Engineer: The target is malate dehydrogenase from Sulfurimonas sp., possibly a single domain of it: MAKKKKSIEYSHEQVLFNIDTQEYKLIRFHPDTMSVDVKVINDATKKGVLNIGFAELPRAIKQKLKPQK

The starting design is a 76-residue minibinder: SDEEIRRMRREIKRLAEEGKYAEAKKVLRELLERLRSRLSPEQYERISTLLSGDLGTRAEVITPLNFILGYANYDQ

In silico complex, binder last:
């Protein structure tokens, strides 16, 4: 019995934020691992999607995601 | 105590990268208990369940860490 929750896509919503000096775009949220996929905007050497913990997000972004499930 | 939480977070991540999952589990349990007062009983039980068996992958270490820190709203 598979109980995987689907990821929640955000790539179309243009959710942008900063952590320190790095700029990021939110790609999707993974409630089953409490993590997010993001893309670094201001570093051309980073072309892929990066996975980081939900807790690493700025408070305003965390509130937007509402990880209630 | 904030510095101690950050140290445990870094240590857990380092242990996971090194494949030292049993050691990482011990630090995860310490972190969980240290932040327990910030968790609801249901949140604590969910994380306890994730830590109830042997951890065999990096993901199985990082996922409980994500939940502890996310539920505790620690990164203020």
């Amino acid at each position: 019995m598979a109980k995987k929750k689907k990821s929640i896509e955000y790539s179309h919503e243009q959710v942008l934020f900063n952590i320190d000096t790095q700029e990021y775009k939110l790609i999707r949220f993974h409630p089953d691992t409490m993590s997010v996929d993001v893309k670094v905007i201001n570093d051309a050497t980073k072309k892929g999607v990066l996975n980081i913990g939900f807790a690493e997000l700025p408070r305003a972004i965390k509130q937007k995601l509402k990880p209630q499930k | 105590s904030d510095e101690e939480i950050r140290r445990m977070r870094r240590e857990i991540k380092r242990l996971a990268e090194e494949g030292k999952y049993a050691e990482a589990k011990k630090v995860l349990r310490e972190l969980l208990e240290r932040l327990r007062s910030r968790l609801s009983p249901e949140q604590y039980e969910r994380i306890s369940t994730l830590l109830s068996g042997d951890l065999g992958t990096r993901a199985e270490v990082i996922t409980p860490l994500n939940f502890i820190l996310g539920y505790a709203n620690y990164d203020q």

How does it sit?

Analyst: The structures here are computed, not measured, so every effect on binding is a prediction. The binder's fourth helix lies against target loop residues Asp32 and Thr33 and strand residue Met34. Binder Phe67 packs against that whole stretch, Thr63 against Thr33, and Tyr71 against Met34. Binder Asn66 also meets Met34 and hydrogen-bonds to the Thr33 backbone. From the first helix, Arg9 and Lys13 form salt bridges with target Glu56. This design is our reference until a trial improves on it.

Engineer: What happens in the first trial, R46T with F67N?

Analyst: The calculation strongly disfavors it, and no reliable pose emerges. Binder Arg46, in the third helix, only grazes target Pro31 and Lys69 in the reference. Trading Phe67's ring for a small polar amide plausibly costs more, though the replacements aren't tested separately.

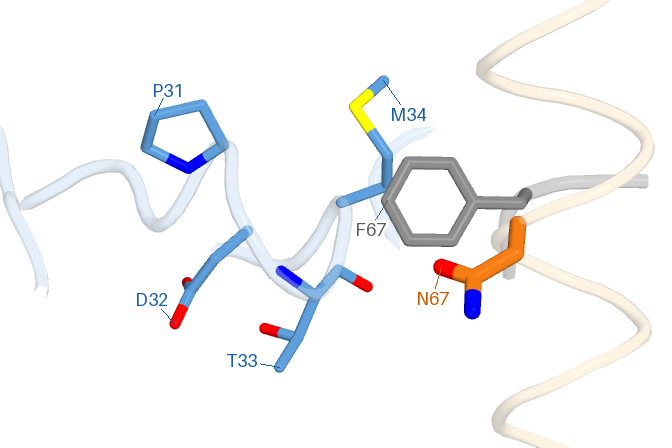
F67N beside target Pro31 to Met34, with the old side chain gray, the new one orange and target residues blue. Here and below, any dashes link polar atoms that lie close in one sampled model; a bond that most other predictions lack is treated as absent in the text.

Engineer: And Y71I with Q76R?

Analyst: That is heavily disfavored too, leaving the binder's placement uncertain. Its terminal Gln76 has no stable contact to lose, whereas Tyr71 rests on target Met34. A shorter, branched isoleucine may cover the methionine less well.

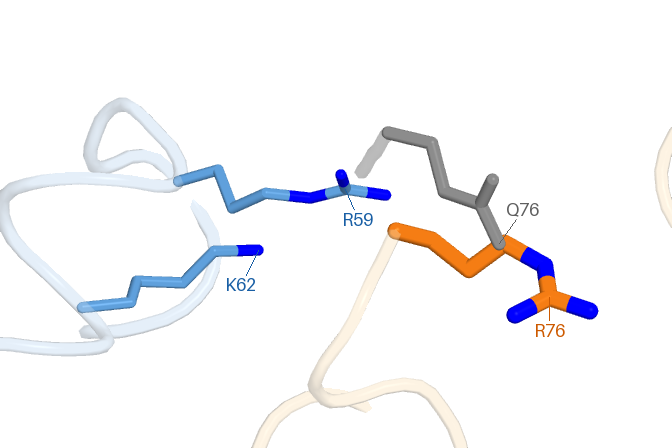
Q76R with target Arg59 and Lys62.

Engineer: What about F67R and D75L?

Analyst: The pair is disfavored. Binder Arg67 keeps target Thr33 and hydrogen-bonds to the Asp32 backbone, but gives up Met34. The pose shifts, binder Asn66 loses its hydrogen bond and packing, and Leu75 lacks Asp75's faint contact with target Lys62. A polar bond seems a poor exchange for nonpolar coverage.

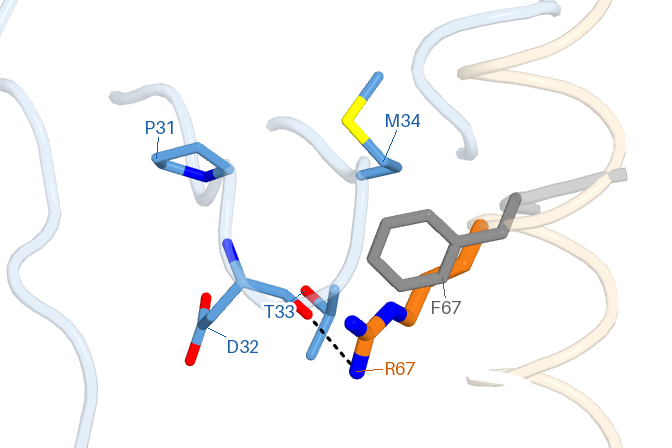
F67R with target Pro31 to Met34.

Engineer: N66G together with F67Q?

Analyst: Strongly disfavored, with no dependable pose. Both binder positions engage target Thr33 and Met34 in the reference. Glycine removes a side chain and can loosen a helix, while glutamine puts a polar group where the ring sits.

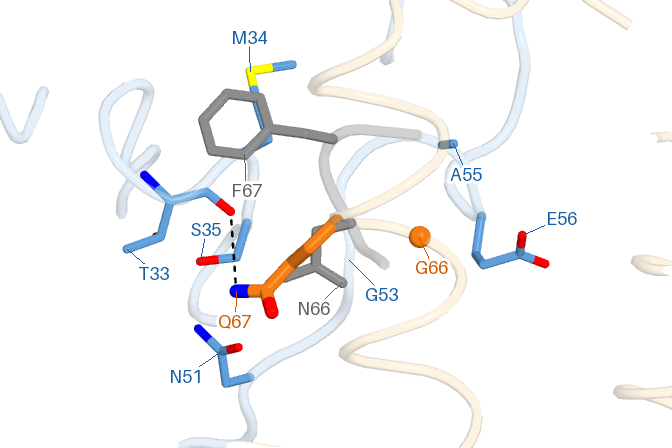
F67Q and N66G with target Thr33, Met34 and Ser35.

Engineer: How do K13R and L69I fare?

Analyst: They are sharply disfavored, and the model cannot place the binder with confidence. Arginine keeps the charge that binder Lys13 offers target Glu56, and Leu69 only brushes target Ala55, so the contacts don't explain it.

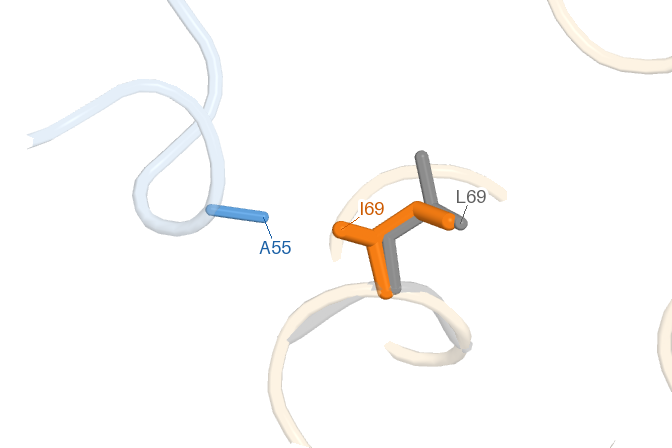
L69I near target Ala55, with the variant laid onto the earlier design's pose.

Engineer: T63P with N73M?

Analyst: The calculation disfavors this by a wide margin and finds no convincing pose. Binder Thr63 packs against target Thr33, while Asn73 hardly reaches target Lys62. Proline lacks a backbone amide hydrogen and may distort the interface helix.

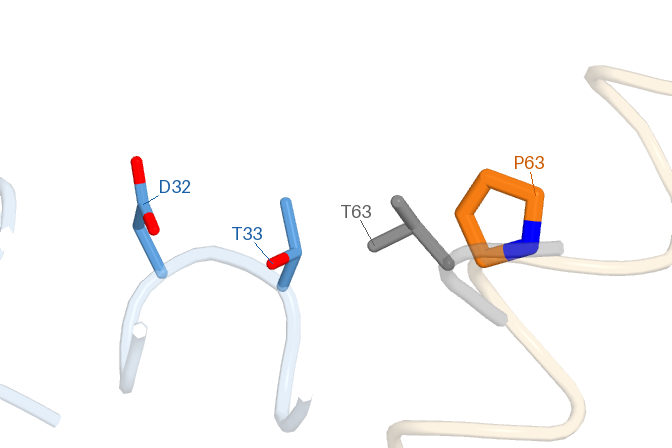
T63P with target Asp32 and Thr33.

Engineer: F67Y and G70Q?

Analyst: Heavily disfavored, again without a trustworthy pose. Tyrosine adds a hydroxyl to the ring lying on target Asp32 to Met34. Glutamine adds bulk where binder Gly70 skims target Phe54 and Ala55. Either could crowd the interface.

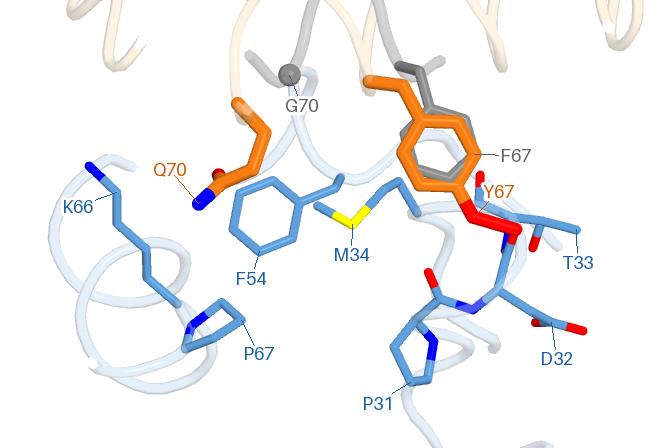
F67Y and G70Q with target Pro31 to Met34, Phe54, Lys66 and Pro67.

Engineer: What does F67L with N73A do?

Analyst: It is strongly favored by the calculation and becomes the reference. Binder Leu67 packs against target Thr33 and Met34 but leaves Asp32, whose backbone now takes a hydrogen bond from binder Arg46. Ala73 grazes target Lys62 just as asparagine does. The binder loses Arg9's salt bridge and Asn66's hydrogen bond and packing. Leucine may fit more compactly and alanine may steady the helix, but neither can be credited alone.

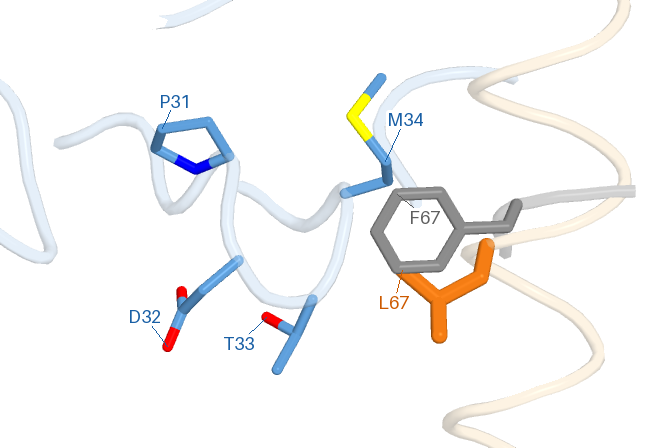
F67L with target Pro31 to Met34.

Engineer: From that reference, L69F and A73S?

Analyst: This trial is disfavored. Binder Phe69 makes no more of target Ala55 than leucine does, and position 73 swaps a faint contact with target Lys62 for one with target Lys66. Serine's weaker helix preference could matter, but the contacts say little.

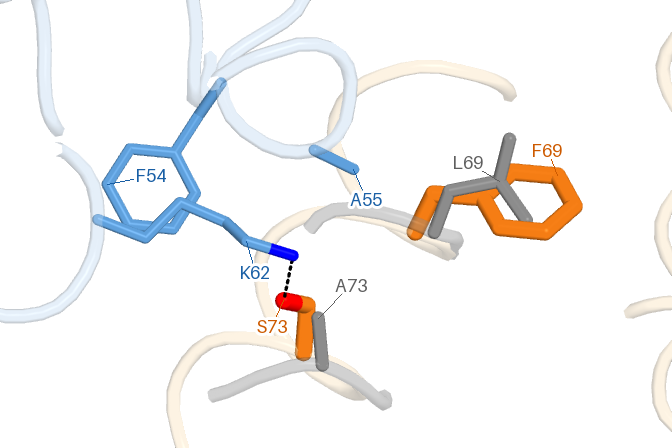
A73S and L69F with target Phe54, Ala55 and Lys62.

Engineer: N66L with L67Y?

Analyst: The calculation strongly disfavors them, and no credible pose remains. Leucine removes the polar amide of binder Asn66, now lightly touching target Thr33 to Ser35 and Gly53. Tyrosine may suit the Thr33 and Met34 surface less well than binder Leu67, although it again comes with another replacement.

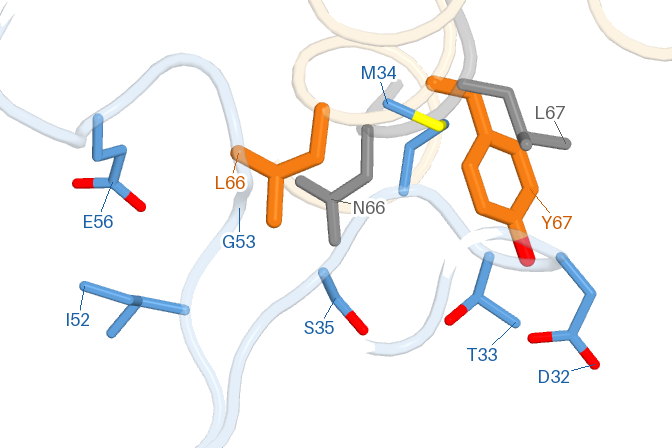
L67Y and N66L with target Asp32 to Ser35, Ile52, Gly53 and Glu56.

Engineer: N66Q and Y71W?

Analyst: Strongly disfavored. Binder Gln66 hydrogen-bonds to target Asn51 and packs against Gly53, and Trp71 stays on target Met34. However, binder Arg46 loses its bond to the target Asp32 backbone, so the larger side chains may disturb the fit.

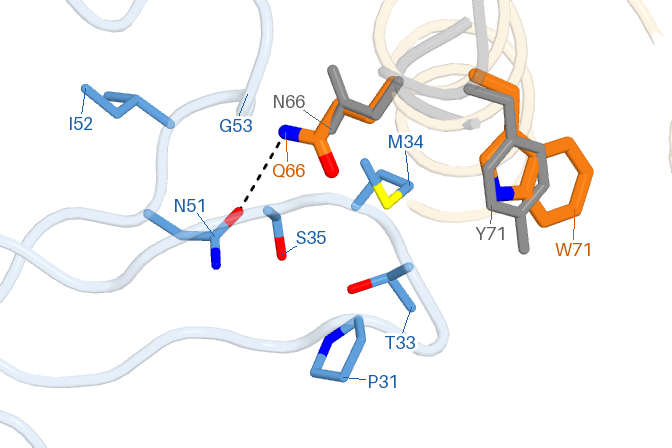
N66Q and Y71W with target Thr33 to Ser35 and Asn51 to Gly53.

Engineer: What about N66H with L67A?

Analyst: That combination is heavily disfavored. Binder His66 settles against target Ile52 and Gly53, Ala73 against target Ala55, and Tyr74 against target Met34. Yet binder Ala67 scarcely reaches Thr33 and Met34, which suggests that added contacts elsewhere don't make up for leucine's coverage.

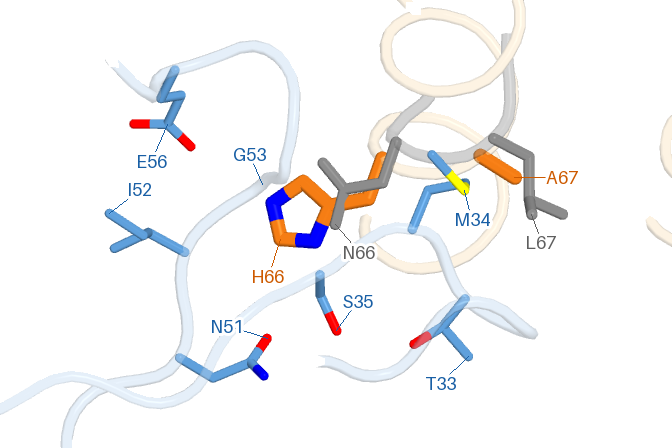
N66H and L67A with target Thr33 to Ser35 and Asn51 to Gly53.

Engineer: N66M and L69M?

Analyst: The calculation disfavors them by a large margin. Binder Met66 packs against target Ser35 and Gly53, while Met69, like leucine, only skims target Ala55. Binder Lys13 loses its salt bridge with target Glu56, which may outweigh the new packing.

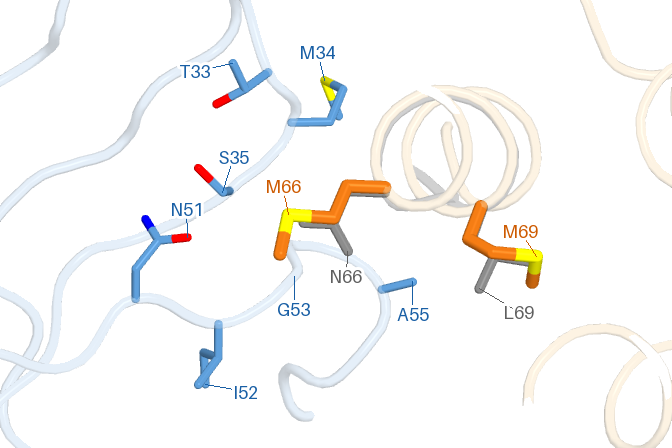
N66M and L69M with target Ser35, Gly53 and Ala55.

Engineer: And N66S with L69F?

Analyst: Strongly disfavored, and the pose moves. Binder Ser66 packs against target Gly53 and Phe54 and hydrogen-bonds to the backbone of Phe54 and Ala55, while Phe69 also meets Phe54. Binder Lys13 leaves target Glu56 for the Ala55 backbone, and binder Arg58 takes over the salt bridge. Binder Arg9 ends up near target Lys62, where repulsion between like charges may contribute.

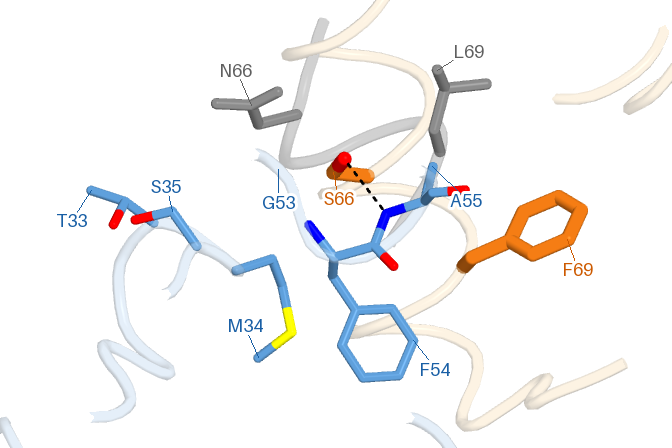
N66S and L69F with target Gly53, Phe54 and Ala55.

Engineer: How about S40T and D75N?

Analyst: They are favored by the calculation, so this becomes the reference. Neither binder position, 40 in a loop or 75 in the fourth helix, holds a stable target contact before or after. Binder Tyr74 does gain packing against target Met34. Removing a neighboring negative charge might help it settle, but the effect looks indirect and could come from either replacement.

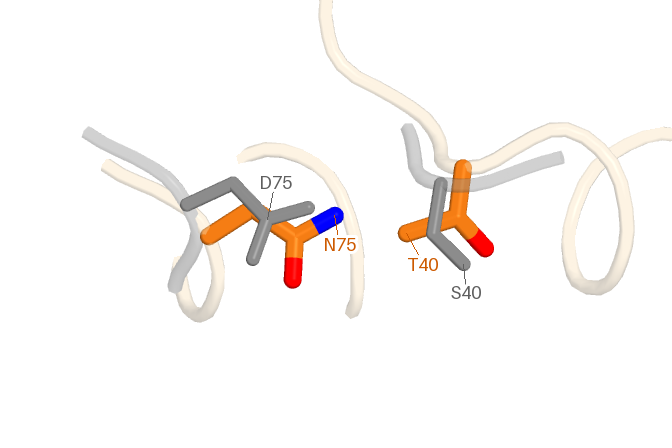
D75N and S40T, with no target residue close enough to draw.

Engineer: R38K with S48A?

Analyst: The calculation finds little difference, so the reference stays. These sites in the binder's second and third helices make no lasting target contact with either side chain.

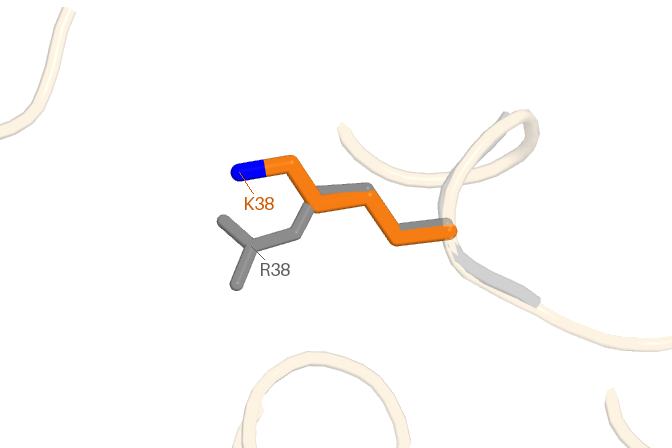
R38K, with no target residue near enough to show.

Engineer: K25A and T57S?

Analyst: The outcome is essentially neutral, and they aren't carried forward. Binder position 25, in the second helix, and 57, in a loop, stay clear of steady contact with the target.

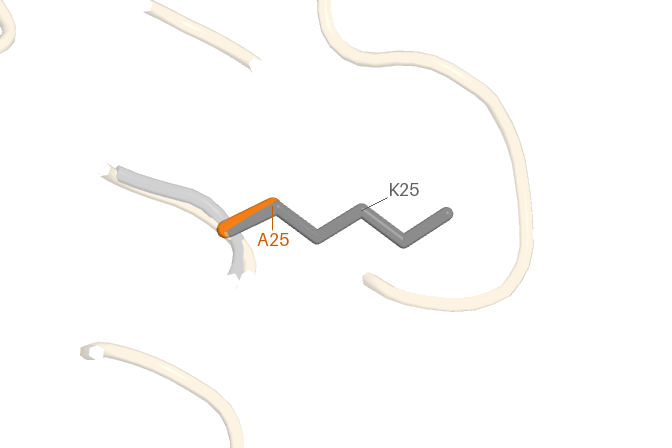
K25A, with no target residue in drawing range.

Engineer: E30A and L50I?

Analyst: They are neither favored nor disfavored, and the reference is unchanged. Dropping a charge in the binder's second helix and reshaping a nonpolar side chain in its third neither makes nor breaks a steady target contact.

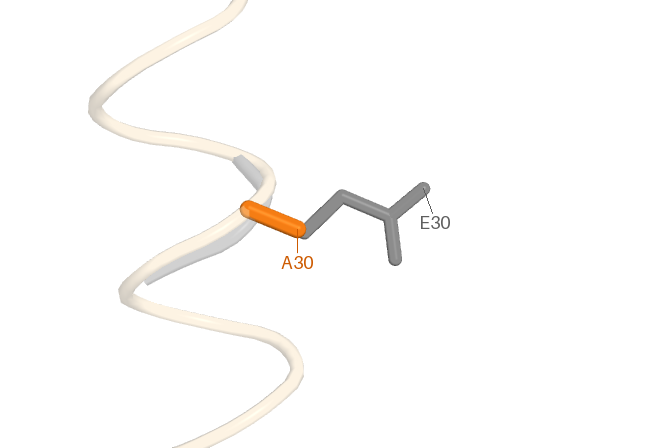
E30A, with no target residue close enough to appear.

Engineer: Which design is best overall?

Analyst: The one carrying S40T, F67L, N73A and D75N, which is strongly favored over the start and has a confidently predicted interface: SDEEIRRMRREIKRLAEEGKYAEAKKVLRELLERLRSRLTPEQYERISTLLSGDLGTRAEVITPLNLILGYAAYNQ

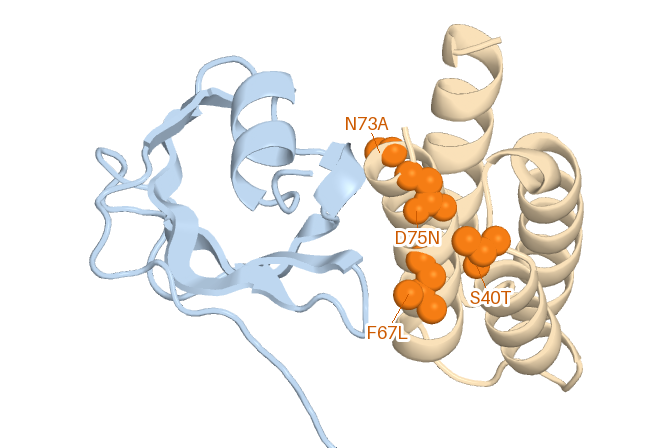
The final complex, with the target pale blue, the binder pale orange and side chains that differ from the start as orange spheres.

Engineer: So what does this target want from a binder?

Analyst: The predictions favor nonpolar coverage of target Met34 from the binder's fourth helix. That means a medium-sized hydrophobic side chain at binder position 67, with Leu67 also covering target Thr33, and tyrosines at 71 and 74. Binder Tyr74 additionally packs against target Phe54, Lys66 and Pro67, and its backbone hydrogen-bonds to that lysine. Positively charged side chains supply the polar anchors: binder Lys13 pairs with target Glu56, and binder Arg46 bonds to the target Asp32 backbone.

The predictions also favor keeping binder Asn66, Leu69 and Gly70, with alanine at 73. They argue against polar or very small side chains at 67, proline at 63, and bringing positive charge close to target Lys62. Every replacement is paired with another, so these preferences are inferences, and extra contacts alone are no sign of better predicted binding.